# Substitutions in a minibinder against a bacterial SMI1/KNR4 family protein

The target is a bacterial SMI1/KNR4 family protein, possibly a single domain of it, and the starting design is an 81-residue minibinder. All structures and binding effects here are predictions, and nothing has been measured.

Target: MLSLKNGFYAFESALHVFPYKSAEGFMDITLWNASSTWKAFYKDDNLPFFFAEDVFGFQFGVKDGEVVSFDPETGESTFFSKSIESWAEKILNDYNLHTGYKLAHDWQLLNGHLSEGKRLVPIQPFVLGGAFDLANLKGQYAVDAMRFRASLANQIKGLEDGTTVKLKVS

Starting design: VPEVNLPNEFFDEDFAESMPNLDFSSDDGEVVYREYRDGRLHFDVILKLPRPEDIEGIDPADLEGLSPAERVRAAREARLR

Computed backbone of the complex, before any changes:
Amino acid sequence: MLSLKNGFYAFESALHVFPYKSAEGFMDITLWNASSTWKAFYKDDNLPFFFAEDVFGFQFGVKDGEVVSFDPETGESTFFSKSIESWAEKILNDYNLHTGYKLAHDWQLLNGHLSEGKRLVPIQPFVLGGAFDLANLKGQYAVDAMRFRASLANQIKGLEDGTTVKLKVS
Amino acid sequence: VPEVNLPNEFFDEDFAESMPNLDFSSDDGEVVYREYRDGRLHFDVILKLPRPEDIEGIDPADLEGLSPAERVRAAREARLR
Repeated sequence: MLSLKNGFYAFESALHVFPYKSAEGFMDITLWNASSTWKAFYKDDNLPFFFAEDVFGFQFGVKDGEVVSFDPETGESTFFSKSIESWAEKILNDYNLHTGYKLAHDWQLLNGHLSEGKRLVPIQPFVLGGAFDLANLKGQYAVDAMRFRASLANQIKGLEDGTTVKLKVS
Repeated sequence: VPEVNLPNEFFDEDFAESMPNLDFSSDDGEVVYREYRDGRLHFDVILKLPRPEDIEGIDPADLEGLSPAERVRAAREARLR
């Protein structure tokens, strides 16, 4: 995969595949997976190795030889495919679902190009009931978003459905 | 009431421009404090963690026993597919 193309964006920025060794100022796959970039914020020693992300910042990673999808708001991984090849096939078979293409397209028609290094992050987190809709999406830098989401995930883990919480943003 | 403390550096200058319209003003949340100071937004929201019946477009029975992440994936699928 990387030997044929070293990092790319596809589907109007909806899919981002991280490069191996990027030009200065760009995030490469080694830096993205370095503990201090954002992974340490999840306090989980067993996170996958991440190679791509959809427009909402869900990560695609490799764990135990398989591809998983990682939900940044919960820190949970879900099986996606058996291999990188089948991952690519699955993306192509339903790219709107798996990348968020239509929302990425429509957002950029209204707001201009989504800048390199940014993803469409919900104002109200999806895990807290935020909708997959234009009104709930804002462009934010991917590293900042992952760090914020890790803090959210850590603090809501284990809370029961229907629990009233006070979100303090300061 | 449990407090979830989130850093405000996520809410940058571009987000601050939308401050007058920022709220979780649906039935799902209530902004109970808002202050802009030192170039950053500070705010508090009272909300309930979603139950299966709170998730639009999906039969609550289909969400029973699913993790929060699995429920988000179901909501995504219902909306995007």

Two binder strands, one near the N-terminus and one running through Phe43 to Leu49, make backbone hydrogen bonds with the target's C-terminal strand, Gly162 to Ser170. Binder Leu6, Phe10 and Phe11 gather around target Phe148. Farther along, the binder's second helix rests on target Leu97, Phe126, Val127 and Phe132. Each variant is built on the best design so far, the incumbent, and compared with it.

## 1. p.Phe10Trp

p.Phe10Trp versus the incumbent: predicted equivalent. Tryptophan at this binder loop position covers the same target residues as phenylalanine (Val121, Gln140, Ala145 and Phe148) but loses the backbone hydrogen bond to Gln140. The larger ring seems to fit without finding new partners.

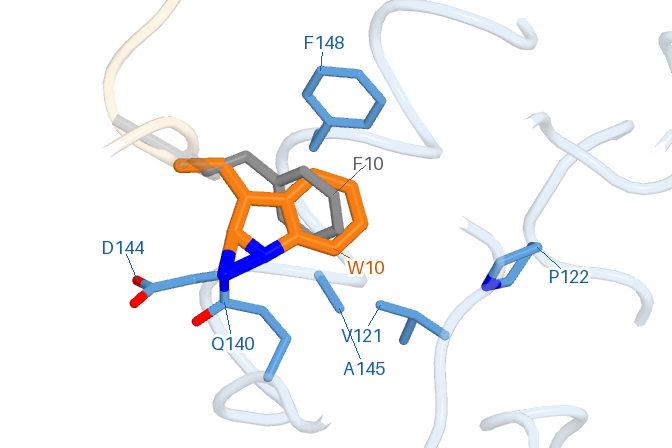
p.Phe10Trp near target Val121, Gln140, Ala145 and Phe148, with the old side chain gray, the new one orange and target residues blue. Each close-up shows one of several predicted models, with close polar atoms joined by dashes; the discussion ignores those that don't recur across predictions.

## 2. p.Phe11Tyr

Against the incumbent, p.Phe11Tyr is predicted to bind about equally well. The loop residue's ring still lies against target Phe148 and Val169, and tyrosine adds a hydrogen bond to the backbone of target Ile123. That bond may only repay the cost of taking the hydroxyl out of water.

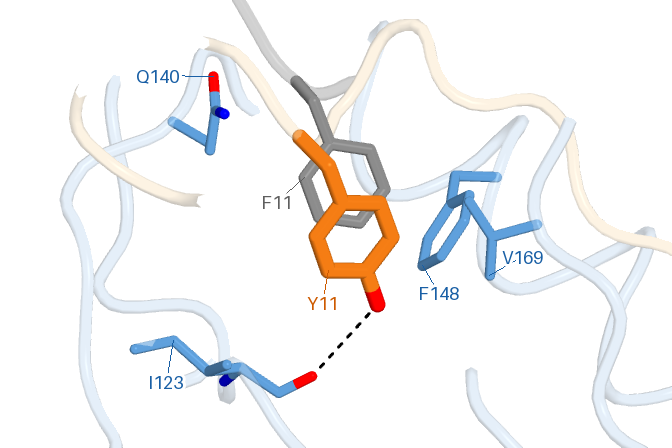
p.Phe11Tyr with target Ile123, Phe148 and Val169.

## 3. p.Leu6Ile

With p.Leu6Ile applied, binding is expected to stay flat. In the binder's first strand, isoleucine keeps the backbone bonds to target Lys168 and Ser170 and the packing against Phe148, Ser151 and Leu152, losing only Val169. Either isomer appears to serve.

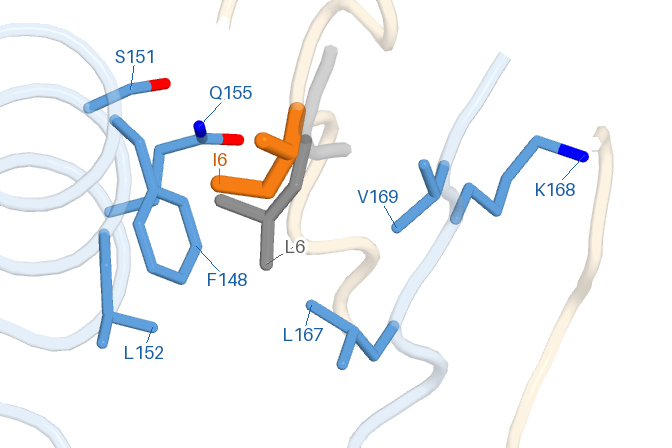
p.Leu6Ile among target Phe148, Ser151, Leu152 and Val169.

## 4. p.Glu3Phe/p.Arg76Glu

The model suggests that p.Glu3Phe/p.Arg76Glu leaves affinity far lower than before. In the first strand, Phe3 keeps glutamate's contact with target Lys166 but loses Lys168.

The helix changes more. Binder Arg76 forms a salt bridge with target Asp54, hydrogen-bonds to the backbone of Leu97 and His98, and packs against Phe56, Leu97 and Phe132. Glutamate retains only Phe132 and puts a negative charge near target Asp133. The charge reversal is the likelier cause, though neither substitution is tested alone.

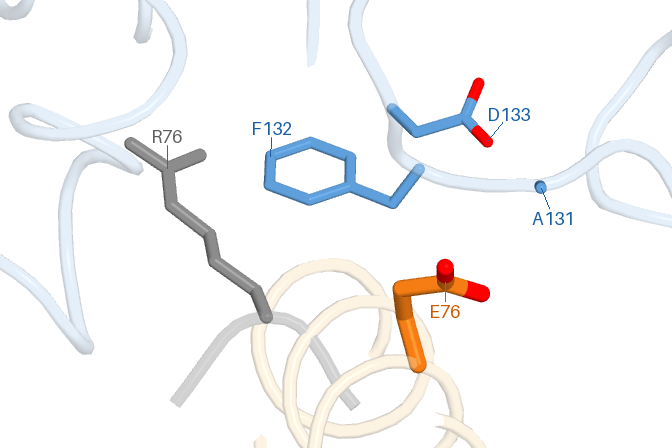
p.Arg76Glu beside target Ala131, Phe132 and Asp133.

## 5. p.Phe24Met/p.Asp28Ser

For p.Phe24Met/p.Asp28Ser, the computed verdict is a tie with the incumbent. Both are binder loop positions. Methionine gives up the ring's packing against target Ile123 and Gln124, while serine hydrogen-bonds to Gln124 where aspartate has no stable partner. The changes may cancel, or both may matter little.

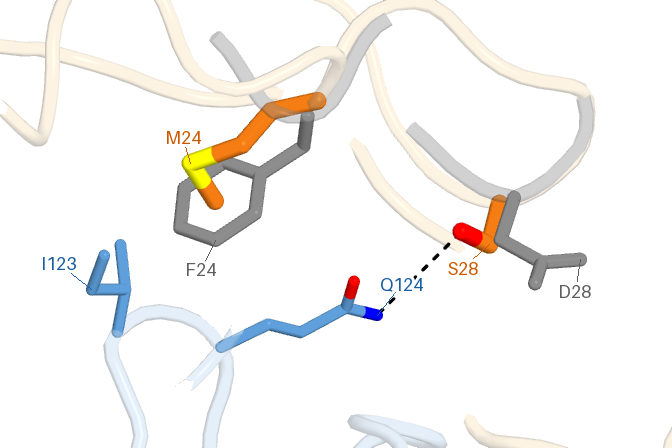
p.Phe24Met/p.Asp28Ser near target Ile123 and Gln124.

## 6. p.Pro52Leu

Relative to the incumbent, p.Pro52Leu is predicted to make a far poorer binder. Proline, in the loop after the binder's third strand, only grazes target Asp161, and leucine makes no lasting contact. The contacts do not explain so large a drop.

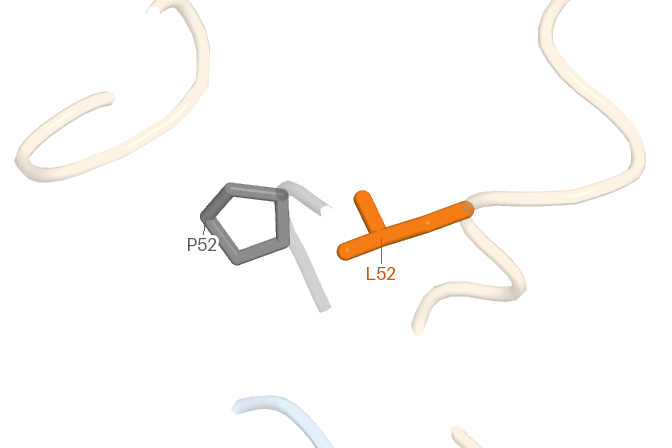
p.Pro52Leu, with no target residue close enough to draw.

## 7. p.Leu6Gln/p.Val45Asp

If p.Leu6Gln/p.Val45Asp is applied, predicted binding holds level. Gln6 still meets target Phe148 and Val169, but loses Ser151, Leu152 and the backbone bond to Ser170. Asp45, in the third strand, keeps valine's backbone pairing with target Leu167. The pairing that remains may explain why these polar replacements are tolerated.

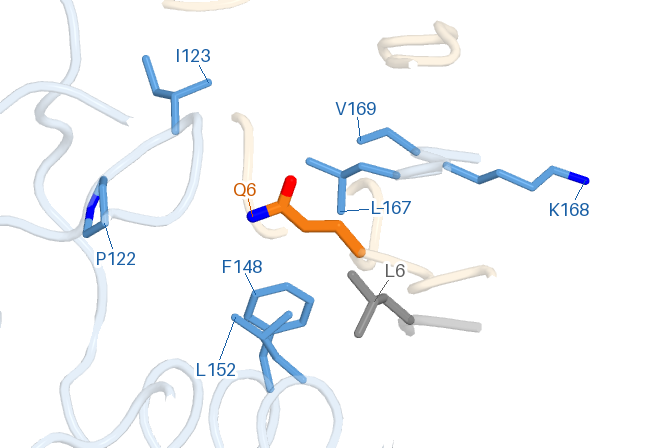
p.Leu6Gln with target Phe148, Leu152, Lys168 and Val169.

## 8. p.Val72Glu

The model puts the affinity of p.Val72Glu below the incumbent's. Valine, on the binder's second helix, sits against target Phe126, Val127 and Phe132. Glutamate gains a hydrogen bond to the Val127 backbone, but loses Phe132 and approaches target Asp71 and Glu73. A hydrophobic patch bordered by acids is plausibly a poor home for another carboxylate.

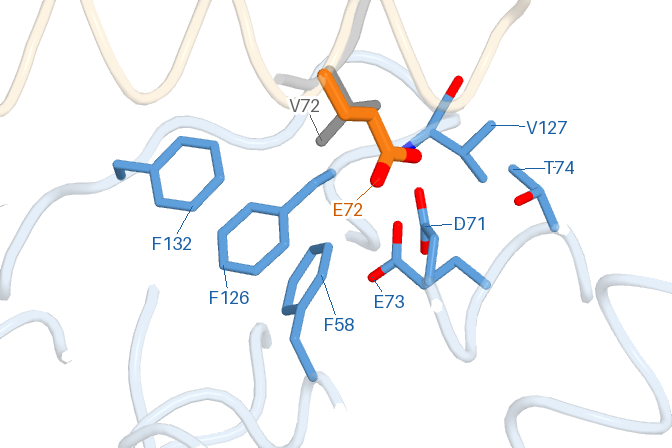
p.Val72Glu among target Asp71, Glu73, Phe126, Val127 and Phe132.

## 9. p.Asn5Phe/p.Pro52Glu

p.Asn5Phe/p.Pro52Glu against the incumbent: no real difference predicted. Binder position 5 bonds to target Ser151 and Gln155 through its backbone, so phenylalanine keeps both links while adding contact with Lys168. Glu52 has no stable partner. Proline is thus replaceable in this pairing, which suggests that the leucine result involves more than its loss.

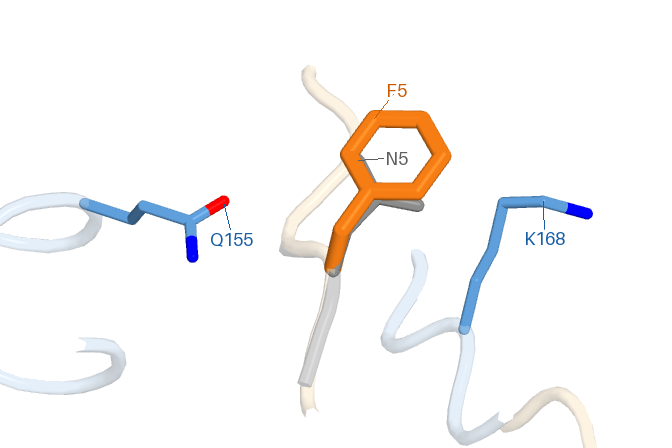
p.Asn5Phe beside target Gln155 and Lys168.

## 10. p.Leu49Ile

Compared with the incumbent, p.Leu49Ile is predicted to be a better binder. At the end of the third strand, isoleucine keeps leucine's backbone bonds to target Gly162 and Thr163 and its packing against Leu159, Thr163 and Val165. It also reaches Glu160 and Asp161, although binder Leu47 and Lys48 lose some packing.

Beta-branched residues favor strands, and this shape may also fit the target's loop more closely. The variant becomes the incumbent.

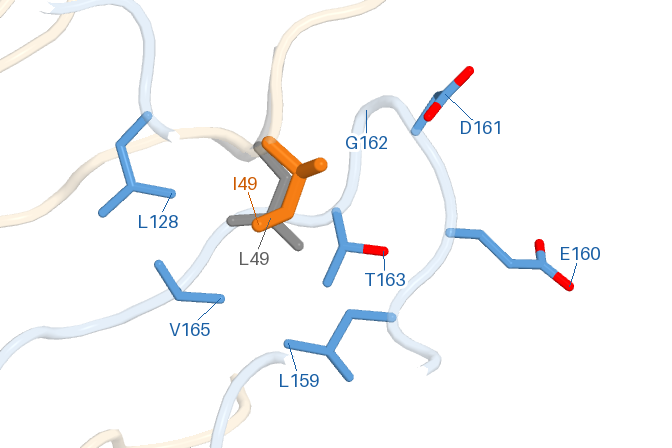
p.Leu49Ile with target Leu159, Glu160, Asp161, Thr163 and Val165.

## 11. p.Pro7Leu

With p.Pro7Leu, binding is expected to remain about the same. Proline, in the first strand, brushes target Phe148, Ser151 and Ser170, while leucine brushes only Ser170. Neither engages the target much, so extra hydrophobic bulk apparently has little to offer.

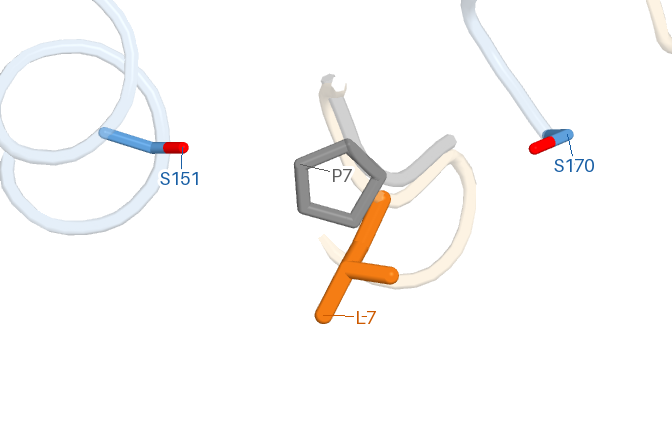
p.Pro7Leu near target Ser151 and Ser170.

## 12. p.Phe10Asp/p.Pro68Arg

The model suggests that p.Phe10Asp/p.Pro68Arg leaves affinity where it was. Asp10 gives up the ring's packing against target Asp144 and Phe148 and the backbone bond to Gln140. On the second helix, where proline makes only glancing contact, Arg68 packs against target Val127, bonds to the backbone of Ile156 and Leu159, and forms a salt bridge with Asp161. A gain may be masking a loss, but the pair cannot establish that.

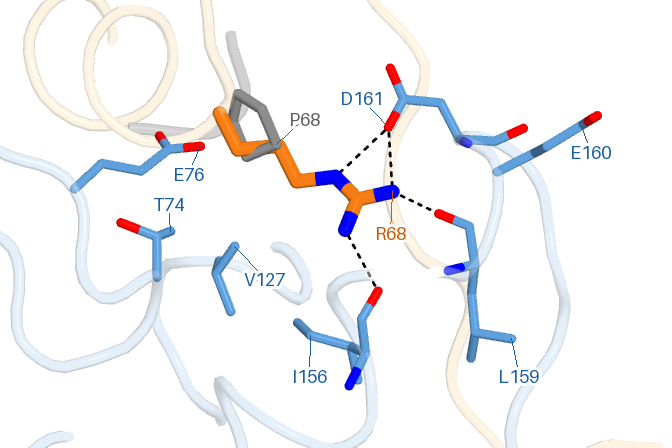
p.Pro68Arg with target Val127, Ile156, Leu159 and Asp161.

## 13. p.Asp12Pro/p.Leu22Arg

For p.Asp12Pro/p.Leu22Arg, the computed result is worse than the incumbent. Pro12 picks up target Ile123 where aspartate has no regular contact, while Arg22 loses leucine's hold on that same residue. Binder Asn5 and Leu6 also lose contacts with target Ser151. Either loop constraint from proline or the lost hydrophobic side chain could be responsible.

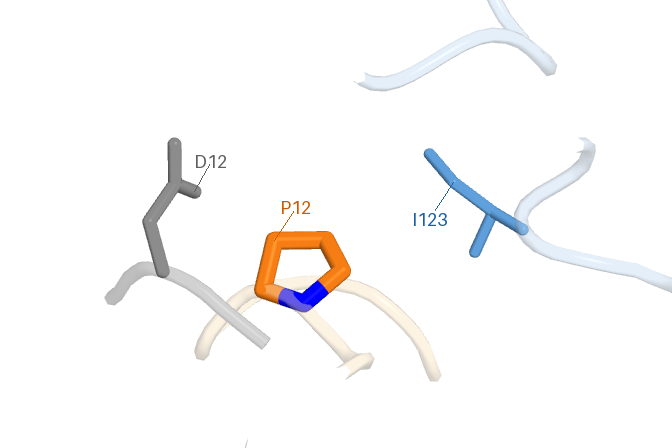
p.Asp12Pro beside target Ile123.

## 14. p.Val45Phe

Against the incumbent, p.Val45Phe is predicted to bind more weakly. Both residues pair with and pack against target Leu167, so their direct contacts do not account for it. Elsewhere, binder Ser25 loses a backbone bond to target Gln124. Since the small aspartate is tolerated in variant 7, bulk may be the problem.

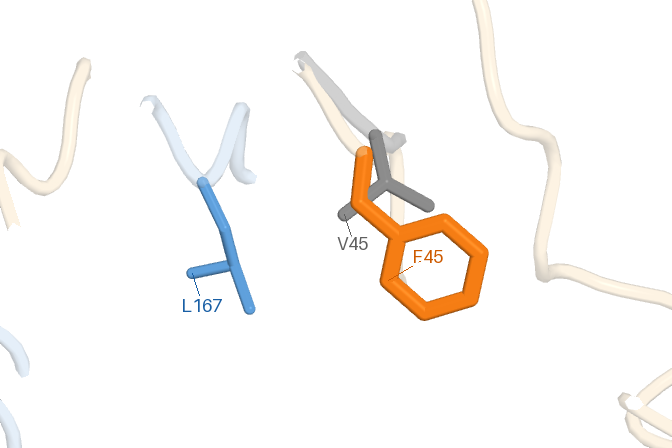
p.Val45Phe against target Leu167.

## 15. p.Phe11Asp

Apply p.Phe11Asp and predicted binding goes down. Aspartate loses the ring's packing against target Phe148 and Val169 and finds no replacement, while binder Leu6 and His42 lose hydrogen bonds to target Ser170. This nonpolar surface probably suits a short, charged side chain poorly.

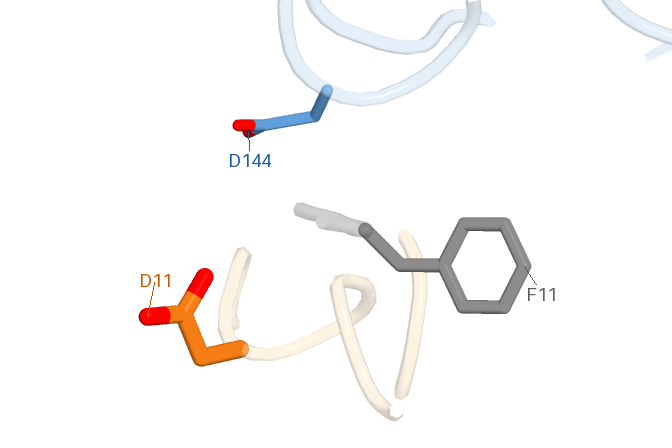
p.Phe11Asp near target Asp144.

## 16. p.Phe11Ile

The model suggests that p.Phe11Ile leaves affinity higher than before. Isoleucine keeps target Phe148 but drops Val169. Meanwhile, binder Asp12 gains a backbone bond to target Gln140 and binder Val4 reaches target Leu152, with small losses elsewhere.

Taken with the tyrosine and aspartate results, this implies that the site wants hydrophobic contact but needs no ring. A compact side chain may let its neighbors settle better. This is the new incumbent, carrying Ile11 and Ile49.

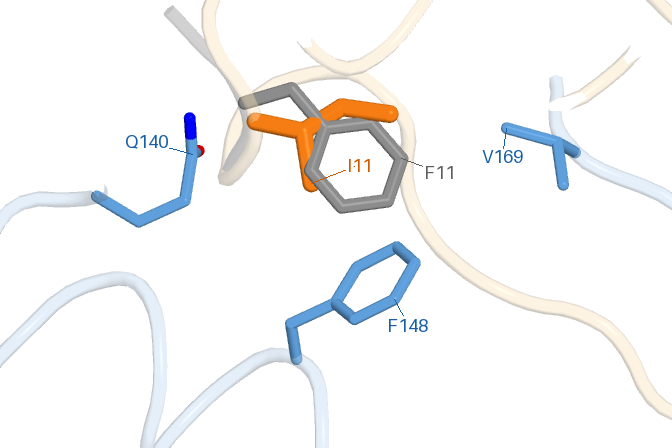
p.Phe11Ile with target Gln140, Phe148 and Val169.

## 17. p.Asn8Leu/p.Pro68Asn

p.Asn8Leu/p.Pro68Asn versus the incumbent: predicted better. In the loop after the first strand, Leu8 keeps asparagine's backbone bond and packing with target Ser170, and adds Val169. On the helix, Asn68 packs against target Val127, which proline only skims. Binder Glu3 also gains a salt bridge with target Lys166. Closer packing at either site could help, and the credit cannot be divided. Both substitutions are carried forward.

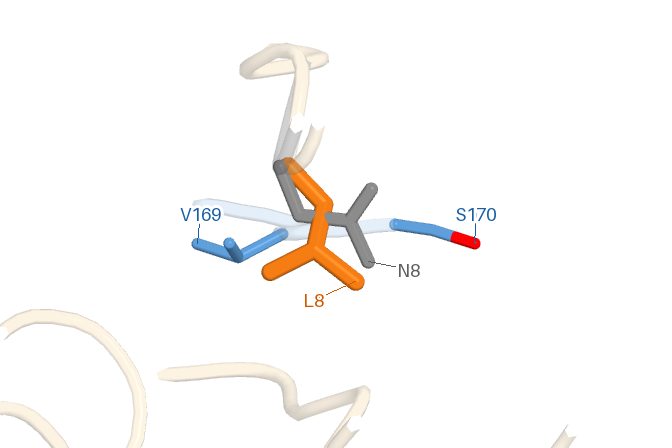
p.Asn8Leu beside target Val169 and Ser170.

## 18. p.Leu8Ser/p.Phe10Lys

Against the incumbent, p.Leu8Ser/p.Phe10Lys is predicted to give a far weaker binder. Ser8 adds a hydrogen bond to the backbone of target Ser170 but loses Val169. Lys10 keeps target Arg147 and Phe148 while losing Phe41 and Asp144. Binder Arg37 and His42 also lose their bonds to Ser170. Removing two nearby hydrophobic groups and placing a positive charge by an arginine could both hurt, though neither substitution is isolated.

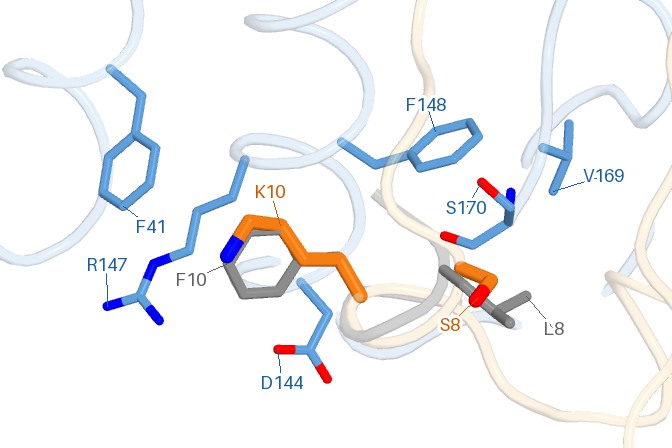
p.Leu8Ser/p.Phe10Lys with target Phe41, Arg147, Phe148, Val169 and Ser170.

## The final design and what the target wants

The best design is variant 17, p.Asn8Leu/p.Phe11Ile/p.Leu49Ile/p.Pro68Asn. It is predicted to bind far better than the start, with a confidently modelled interface.

Final design: VPEVNLPLEFIDEDFAESMPNLDFSSDDGEVVYREYRDGRLHFDVILKIPRPEDIEGIDPADLEGLSNAERVRAAREARLR

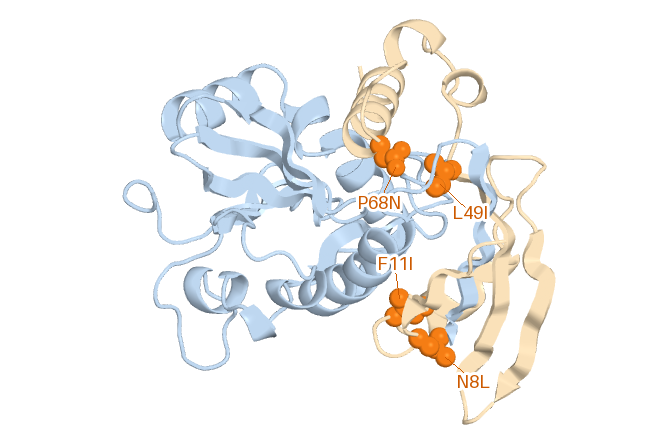
The whole final complex, with the target pale blue, the binder pale orange and side chains that differ from the start as orange spheres.

The predictions favor keeping both binder strands paired with target residues 162 to 170, with isoleucine at binder position 49 and a small residue such as valine at 45. Around target Phe148 and Val169, they favor a compact hydrophobe at binder position 11, ideally isoleucine among those tried. Leu8 and Asn68 are supported as a pair. Phenylalanine or tryptophan suits position 10, although the need for a ring there is unsettled, and positions 5 to 7 look fairly permissive.

On the binder's helix, the predictions favor nonpolar Val72 against the target's aromatic patch and, with less direct evidence, Arg76 reaching target Asp54. They disfavor acids at binder positions 11 and 72, and probably 76, along with phenylalanine at 45 and leucine at 52. The pairs Pro12 with Arg22 and Ser8 with Lys10 are also predicted to weaken binding.